Tuning a nanobody against the ribonuclease VapC

A glutamine on a short helix is the landmark of this site on the ribonuclease VapC from Gammaproteobacteria. It offers hydrogen bonds beside a patch of leucine, isoleucine and valine, with the polar end of another helix and a pair of aromatic rings nearby.

Target sequence: MGLIIDTNVFIDAENGRLELGAIPVLQTEPVFIPAITVSELLTGVKLAKTPEEYMHRHAYAESILNSIPVLDFDTEVARTYAELYAQALGQQRRSNLNVHDLQIAATALVQGYSILTTNVDDFKGVPGVRLVSPYALQGNTIHEDQASYSQSS

Starting nanobody: QVQLQESGGGLVQAGGSLRLSCAASGSTKRFSKNGWYRQAPGKQRELLASINIFGSTNYADSVKDRFTISRDNAKNTVYLQINSLKPEDTAVYYCNSIRQRTADDSEHYWGQGTQVTVSS

A model of the two together, with the target as the first chain:
Amino acid sequence: MGLIIDTNVFIDAENGRLELGAIPVLQTEPVFIPAITVSELLTGVKLAKTPEEYMHRHAYAESILNSIPVLDFDTEVARTYAELYAQALGQQRRSNLNVHDLQIAATALVQGYSILTTNVDDFKGVPGVRLVSPYALQGNTIHEDQASYSQSS
Amino acid sequence: QVQLQESGGGLVQAGGSLRLSCAASGSTKRFSKNGWYRQAPGKQRELLASINIFGSTNYADSVKDRFTISRDNAKNTVYLQINSLKPEDTAVYYCNSIRQRTADDSEHYWGQGTQVTVSS
């Protein structure tokens, strides 16, 4: 079973809110990142406001890109994305529409992989995706005001 | 082509220590998982330790607390520190590196091995 890591997982890890080495599913499953995550990480590098911030973000982004295989946004993914996007527009979900999340979902659907994300609600309503929350696996944050989803491990 | 080369083996007295190294060449990308195995004469190859890209390690029960795997990403090198050596640890030690292609398909690379001999 393959696992696609959403950008927000890396952001929370960089900020110290997640310890990636302690998340069991990351130790047992093959991991991948979608092409849109590459663009999001590199955009964050370019938006750094100080040289120290730039260096930190650049080193972090490069460590990810050199270690985790990237899944391309090719024609098959684009066809799947078009169906998801048309469905979202037909449902008039403009206020909740996130084209980056739809690209991640399309990539996951084409590959048959699960998505690891800090906010499973971002993908609610996308048919067929499997979602895993890293916070549900990190101990005692599960039982409080977090929206409940089945987790896999 | 990716090549792995082990070093650091040799003859050591019981109770001693060695540090094995596995240097990778011919690769432009890092590996998703690295491991150390050993094979004694007449026995099956045995996984001893592994380390993934997130730094999480795993050890066989037989070597837990005596062996430590580590990685230096800048040098593209994986280490196995082997302490409190016993004659039973005598074997050829192999490094293994894995590059993930798909969820169901990975590339495995092996070194040629380094001999560790523990005398009583």

Every structure and effect on binding described here comes from prediction, and none has been measured. Residues are numbered sequentially along each chain, not by an antibody scheme.

At the start, the binder's N52 and S56, in CDR2, both hydrogen-bond to that glutamine, the target's Q27. Binder I53 rests on target S67 and I68, and binder F54 on the hydrophobic patch of I5, L20, L26, V31 and I68. In CDR1, binder R30 hydrogen-bonds to target S63, N66 and S67. In CDR3, binder Q100 lies against target P30 and F32, and binder A103 against Y113.

Each step is compared with the parent sequence, meaning the best design so far. All substitutions are in the binder.

Q: If N52S were the only difference from the parent sequence, would predicted binding remain the same?

A: No, it would decrease. The asparagine hydrogen-bonds to target Q27, and the serine variant cannot be placed on the target with confidence. Serine is shorter and may not reach the glutamine.

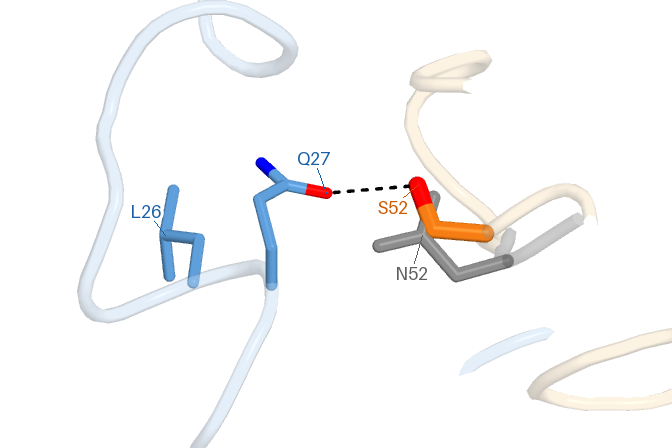
N52S beside target L26 and Q27, with the old side chain in gray, the new one in orange and target residues in blue. Dashes in these pictures mark polar contacts in a single prediction; the text follows the consensus of the predictions, so the two can differ.

Q: Is binding to the target preserved in the S56D/A103S variant?

A: No, it is predicted to fall sharply. S56 bonds to target Q27, while A103 leans on Y113 and bonds to it through the backbone. The variant has no reliable modelled complex, so either the new charge in CDR2 or the new hydroxyl in CDR3 could be responsible.

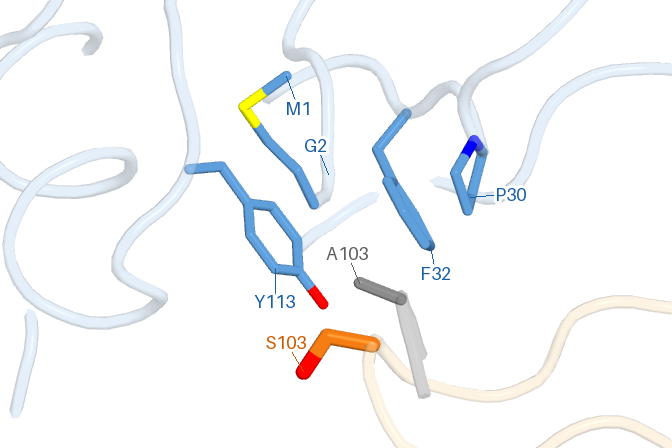
A103S laid onto the parent's pose, near target P30, F32 and Y113.

Q: Does T102N/A103P strengthen binding?

A: No, predicted binding gets much weaker, and the binder's position becomes uncertain. T102 only grazes target F32 and Y113, whereas A103 makes a backbone hydrogen bond to Y113. Proline lacks a backbone NH and restricts the loop, which could upset that bond, though the two substitutions cannot be separated.

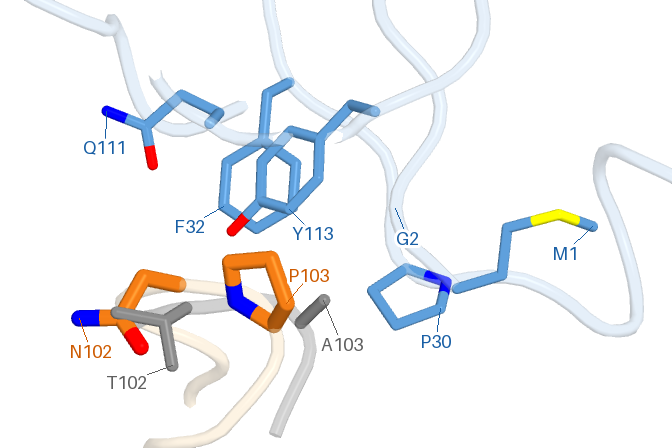
T102N/A103P laid onto the parent's pose, near target P30, F32 and Y113.

Q: Does I53Y/T102S do anything to binding at all?

A: Yes, it is expected to weaken it. I53 fits against target S67 and I68, where tyrosine may be too bulky, while serine removes a methyl group from the lightly touching T102. With no dependable structure for the variant, neither can be singled out.

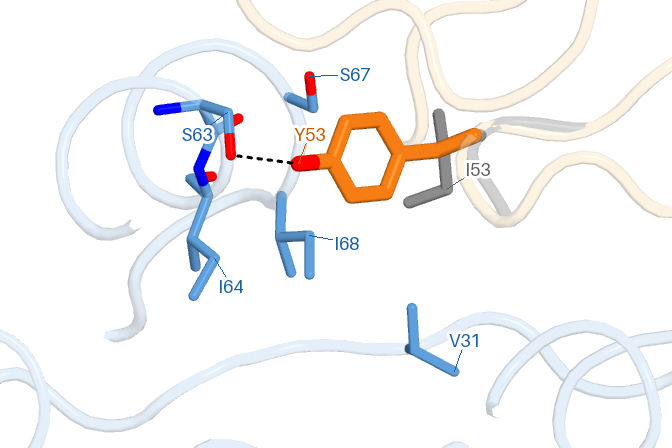
I53Y among target V31, S63, I64, S67 and I68.

Q: Would the T102V variant bind weaker than the parent sequence, or stronger?

A: Much weaker, by prediction. The threonine's faint contact with target F32 and Y113 does not explain this, and no convincing complex emerges with valine. Valine keeps the shape but lacks the hydroxyl, and the earlier serine and asparagine variants also fared worse, so CDR3 may depend on both threonine's branch and its polarity.

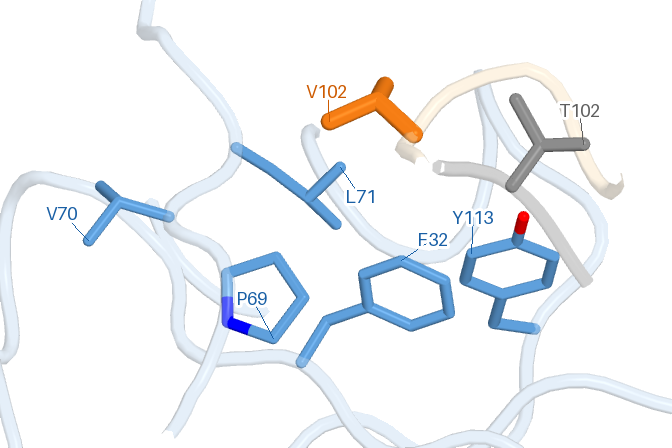
T102V near target F32, P69 and Y113.

Q: Were the binder to carry S56E/A103Y, how would it fare against the target?

A: Far worse than the parent sequence, the computation suggests. A long acid replaces the serine bonded to target Q27, and a large ring replaces the methyl against Y113. Crowding is plausible at either place, but the variant's placement is too doubtful to show it.

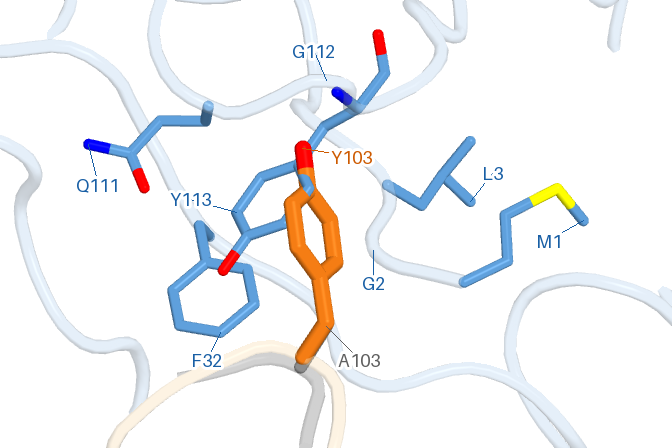
A103Y laid onto the parent's pose, near target M1, G2, F32 and Y113.

Q: If R30G/S56G were the only difference, would predicted binding remain the same?

A: No, it would increase, and this variant becomes the parent sequence. G30 keeps the backbone-to-backbone bond with target N66 but gives up arginine's bonds to S63 and S67. G56 loses the bond to Q27 and just brushes that residue and G21. Binder K33 gains a bond to the Q27 backbone, while F54 leaves target V31. The contacts alone do not explain the gain; removing side chains may let the loops settle more comfortably.

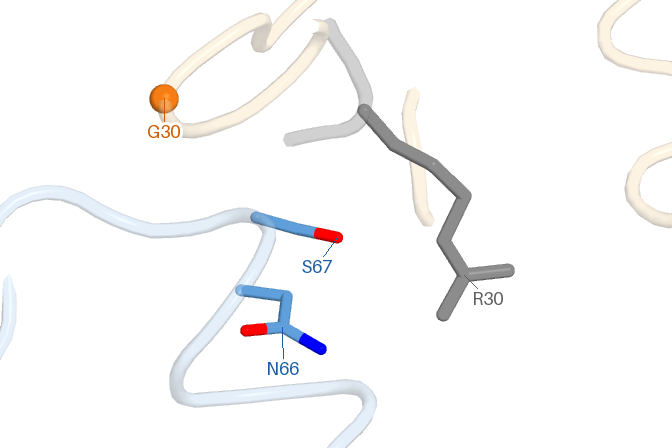
R30G beside target N66 and S67, with the old binder laid onto the new pose.

Q: Is binding preserved in the G30A/R101D variant?

A: No, it is reduced in the prediction. A30 keeps the bond to target N66 and adds contact with S67, and F54 regains V31, but binder Q100 comes away from F32. Position 101, in CDR3, hardly meets F32 with either side chain. Reversing its charge may disturb the loop, although the alanine could also contribute.

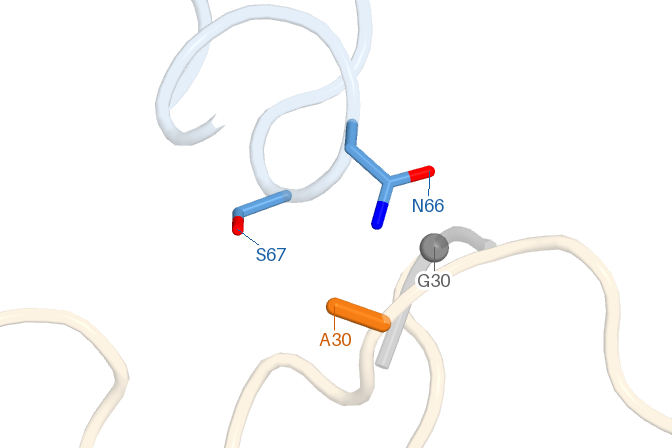
G30A beside target N66 and S67, with the old binder laid onto the new pose.

Q: Does G56T/T102V strengthen binding?

A: No, modelled binding gets far weaker, leaving no trustworthy arrangement of the pair. Threonine adds a branched side chain where glycine skims target G21 and Q27. T102V already caused a large drop on its own in the starting design, so little can be concluded about G56T.

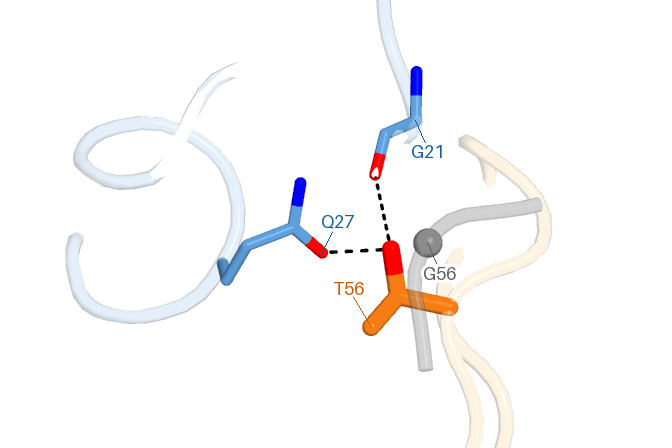
G56T next to target G21 and Q27.

Q: Does G30H/G55P do anything to binding?

A: Yes, it is predicted to strengthen it, and both substitutions are carried forward. H30 retains the backbone bond to target N66 and lays its ring against S67, I68 and P69, which glycine cannot do. P55, like the glycine it replaces, only skirts target G21, but may stiffen CDR2. Nearby, binder N52 trades a bond to the L26 backbone for one to Q27, K33 loses its bond to Q27, and F54 swaps I68 for V31. This step alone cannot divide the credit.

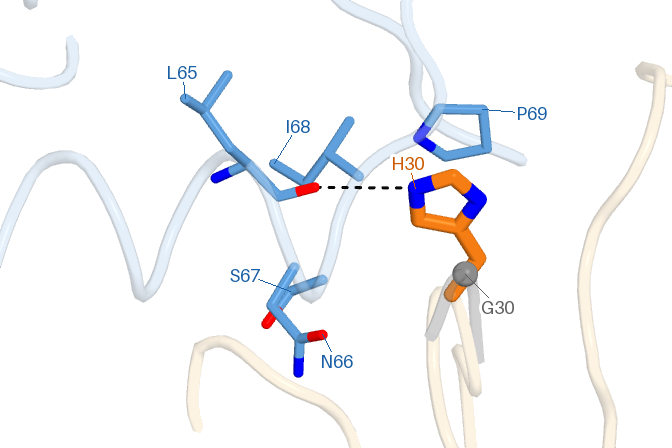
G30H alongside target L65, N66, S67, I68 and P69.

Q: Would the K33N/N52H variant bind weaker than the parent sequence, or stronger?

A: Far weaker, as computed, with no well-defined complex. K33, in CDR1, has only marginal contact with target Q27, but N52 hydrogen-bonds to it. Together with the serine result, this suggests that asparagine's length and amide suit the spot, though K33N may share the blame.

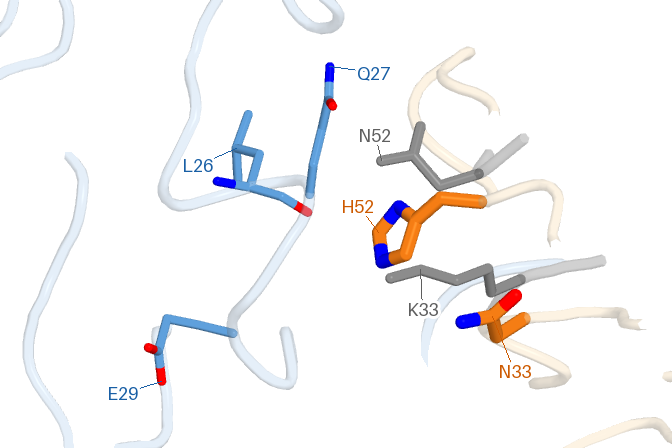
K33N/N52H near target L26, Q27 and E29.

Q: Were the binder to carry K29R, how would it fare?

A: It is expected to be on par with the parent sequence, which stays unchanged. The CDR1 lysine lies against target N66, whereas arginine hydrogen-bonds to N66 and the L65 backbone. The new bonds may do little more than replace bonds to water.

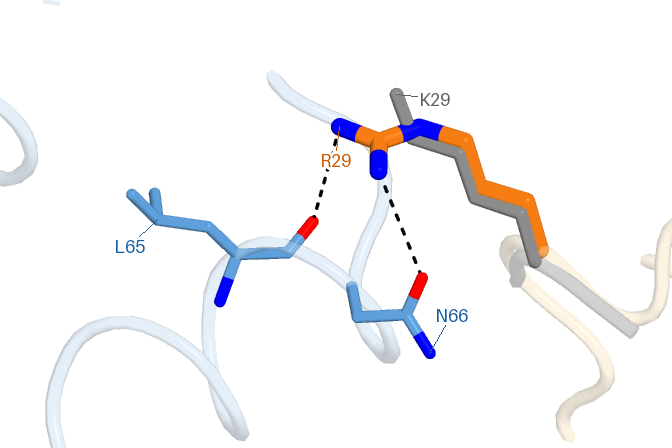
K29R next to target L65 and N66.

Q: If R101L were the only difference, would predicted binding remain the same?

A: No, it would increase, so L101 joins the parent sequence. Arginine is at the fringe of target F32 and P69, and leucine at the fringe of F32 alone, so direct contact does not account for the gain. As the aspartate variant also did poorly, an uncharged residue may suit this part of CDR3.

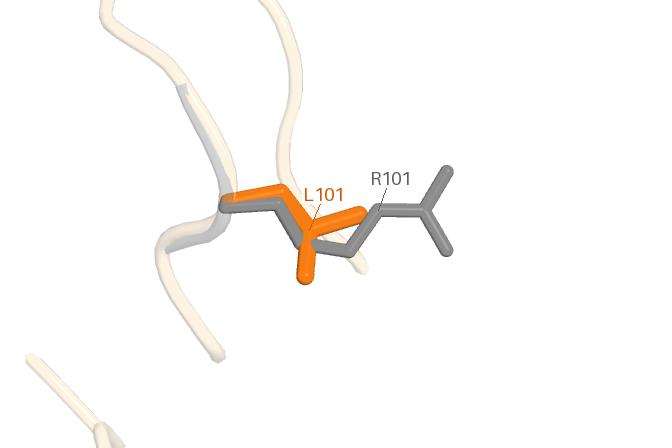
Close-up of R101L, with no target residue near enough to be drawn.

Q: Is binding preserved in the H30G variant?

A: No, it is predicted to decline. In this parent, H30 bonds to the target's L65 and N66 backbone and covers S67, I68 and P69; glycine keeps only the N66 bond. Binder F54 recovers contact with I68, but A103 loses contact with F32. Because P55 stays in place, this step isolates the histidine and suggests that its contacts are useful.

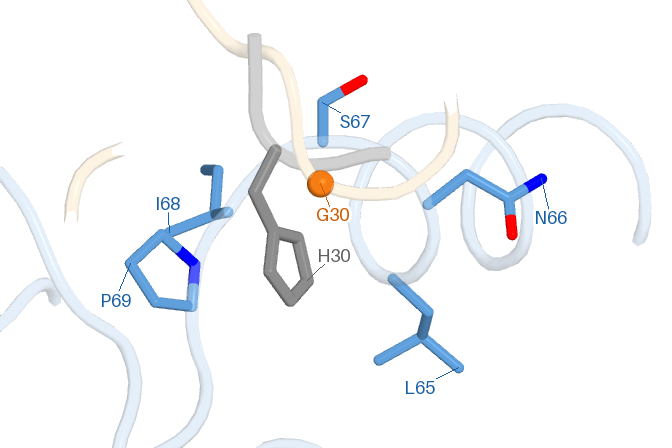
H30G alongside target L65, N66, S67, I68 and P69.

Q: Does K29R/H30G strengthen binding?

A: No, computed binding gets much weaker. The histidine's contacts disappear as before, with the same shifts at binder F54 and A103. R29 bonds to target N66 but no longer reaches L65. The drop exceeds that of H30G alone, so arginine may be tolerated only while the histidine steadies CDR1.

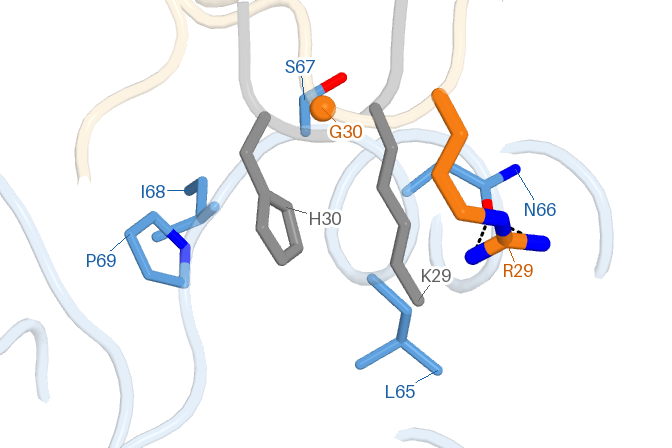
K29R/H30G beside target L65, N66, S67, I68 and P69.

Q: Does N52R/F54P do anything to binding?

A: Yes, it greatly weakens predicted binding, and no credible docking remains. A long, charged side chain replaces the amide bonded to target Q27, and proline removes the ring resting on I5, L20, L26 and V31. Either substitution could plausibly undo the grip of CDR2.

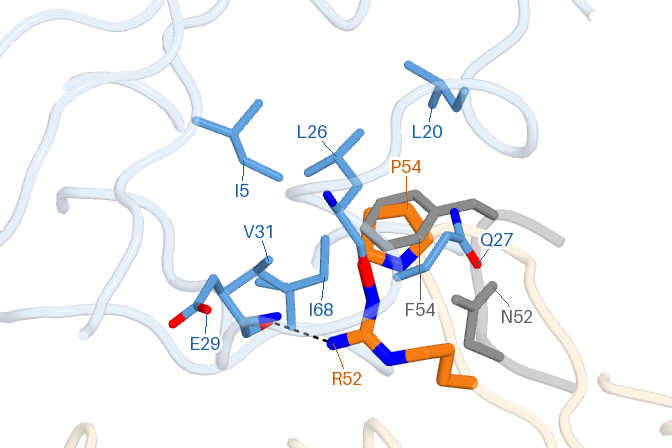
N52R/F54P among target I5, L20, L26, Q27, V31 and I68.

The best design overall carries R30H/G55P/S56G/R101L. It is predicted to bind far better than the starting nanobody, and its interface is modelled with confidence.

Final sequence: QVQLQESGGGLVQAGGSLRLSCAASGSTKHFSKNGWYRQAPGKQRELLASINIFPGTNYADSVKDRFTISRDNAKNTVYLQINSLKPEDTAVYYCNSIRQLTADDSEHYWGQGTQVTVSS

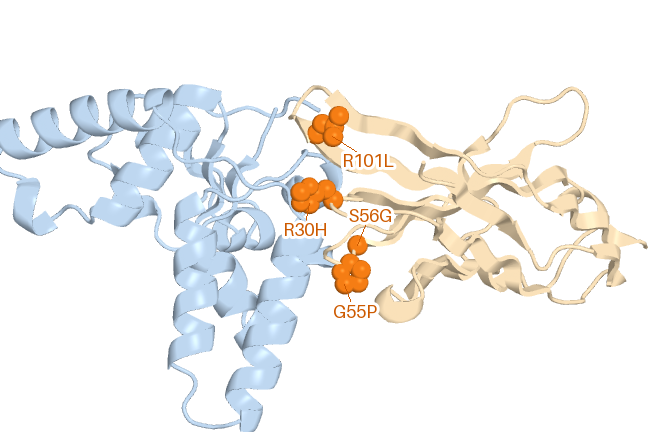
The final complex, with the target in pale blue, the binder in pale orange and side chains that differ from the start as orange spheres.

Q: What does this target want from a binder?

A: The predictions favor three anchors. In CDR1, histidine at 30 bonds to the target's L65 and N66 backbone and covers S67 to P69, with K29 against N66. In CDR2, asparagine at 52 pairs with target Q27, isoleucine at 53 meets S67 and I68, and phenylalanine at 54 covers the hydrophobic patch. In CDR3, Q100 lies on target P30 and F32, and a small alanine at 103 sits against F32 and Y113, bonding to the latter through its backbone.

Around these anchors, the predictions favor leucine at 101 and threonine at 102, along with proline at 55 and glycine at 56, though those last two arrived only with other substitutions. They argue most directly against serine at 52, valine at 102 and trading H30 for glycine. Variants with larger residues at 52, 53 or 103, proline at 54, or acids at 56 or 101 also fare worse, but each carries a second substitution, so those warnings are less certain.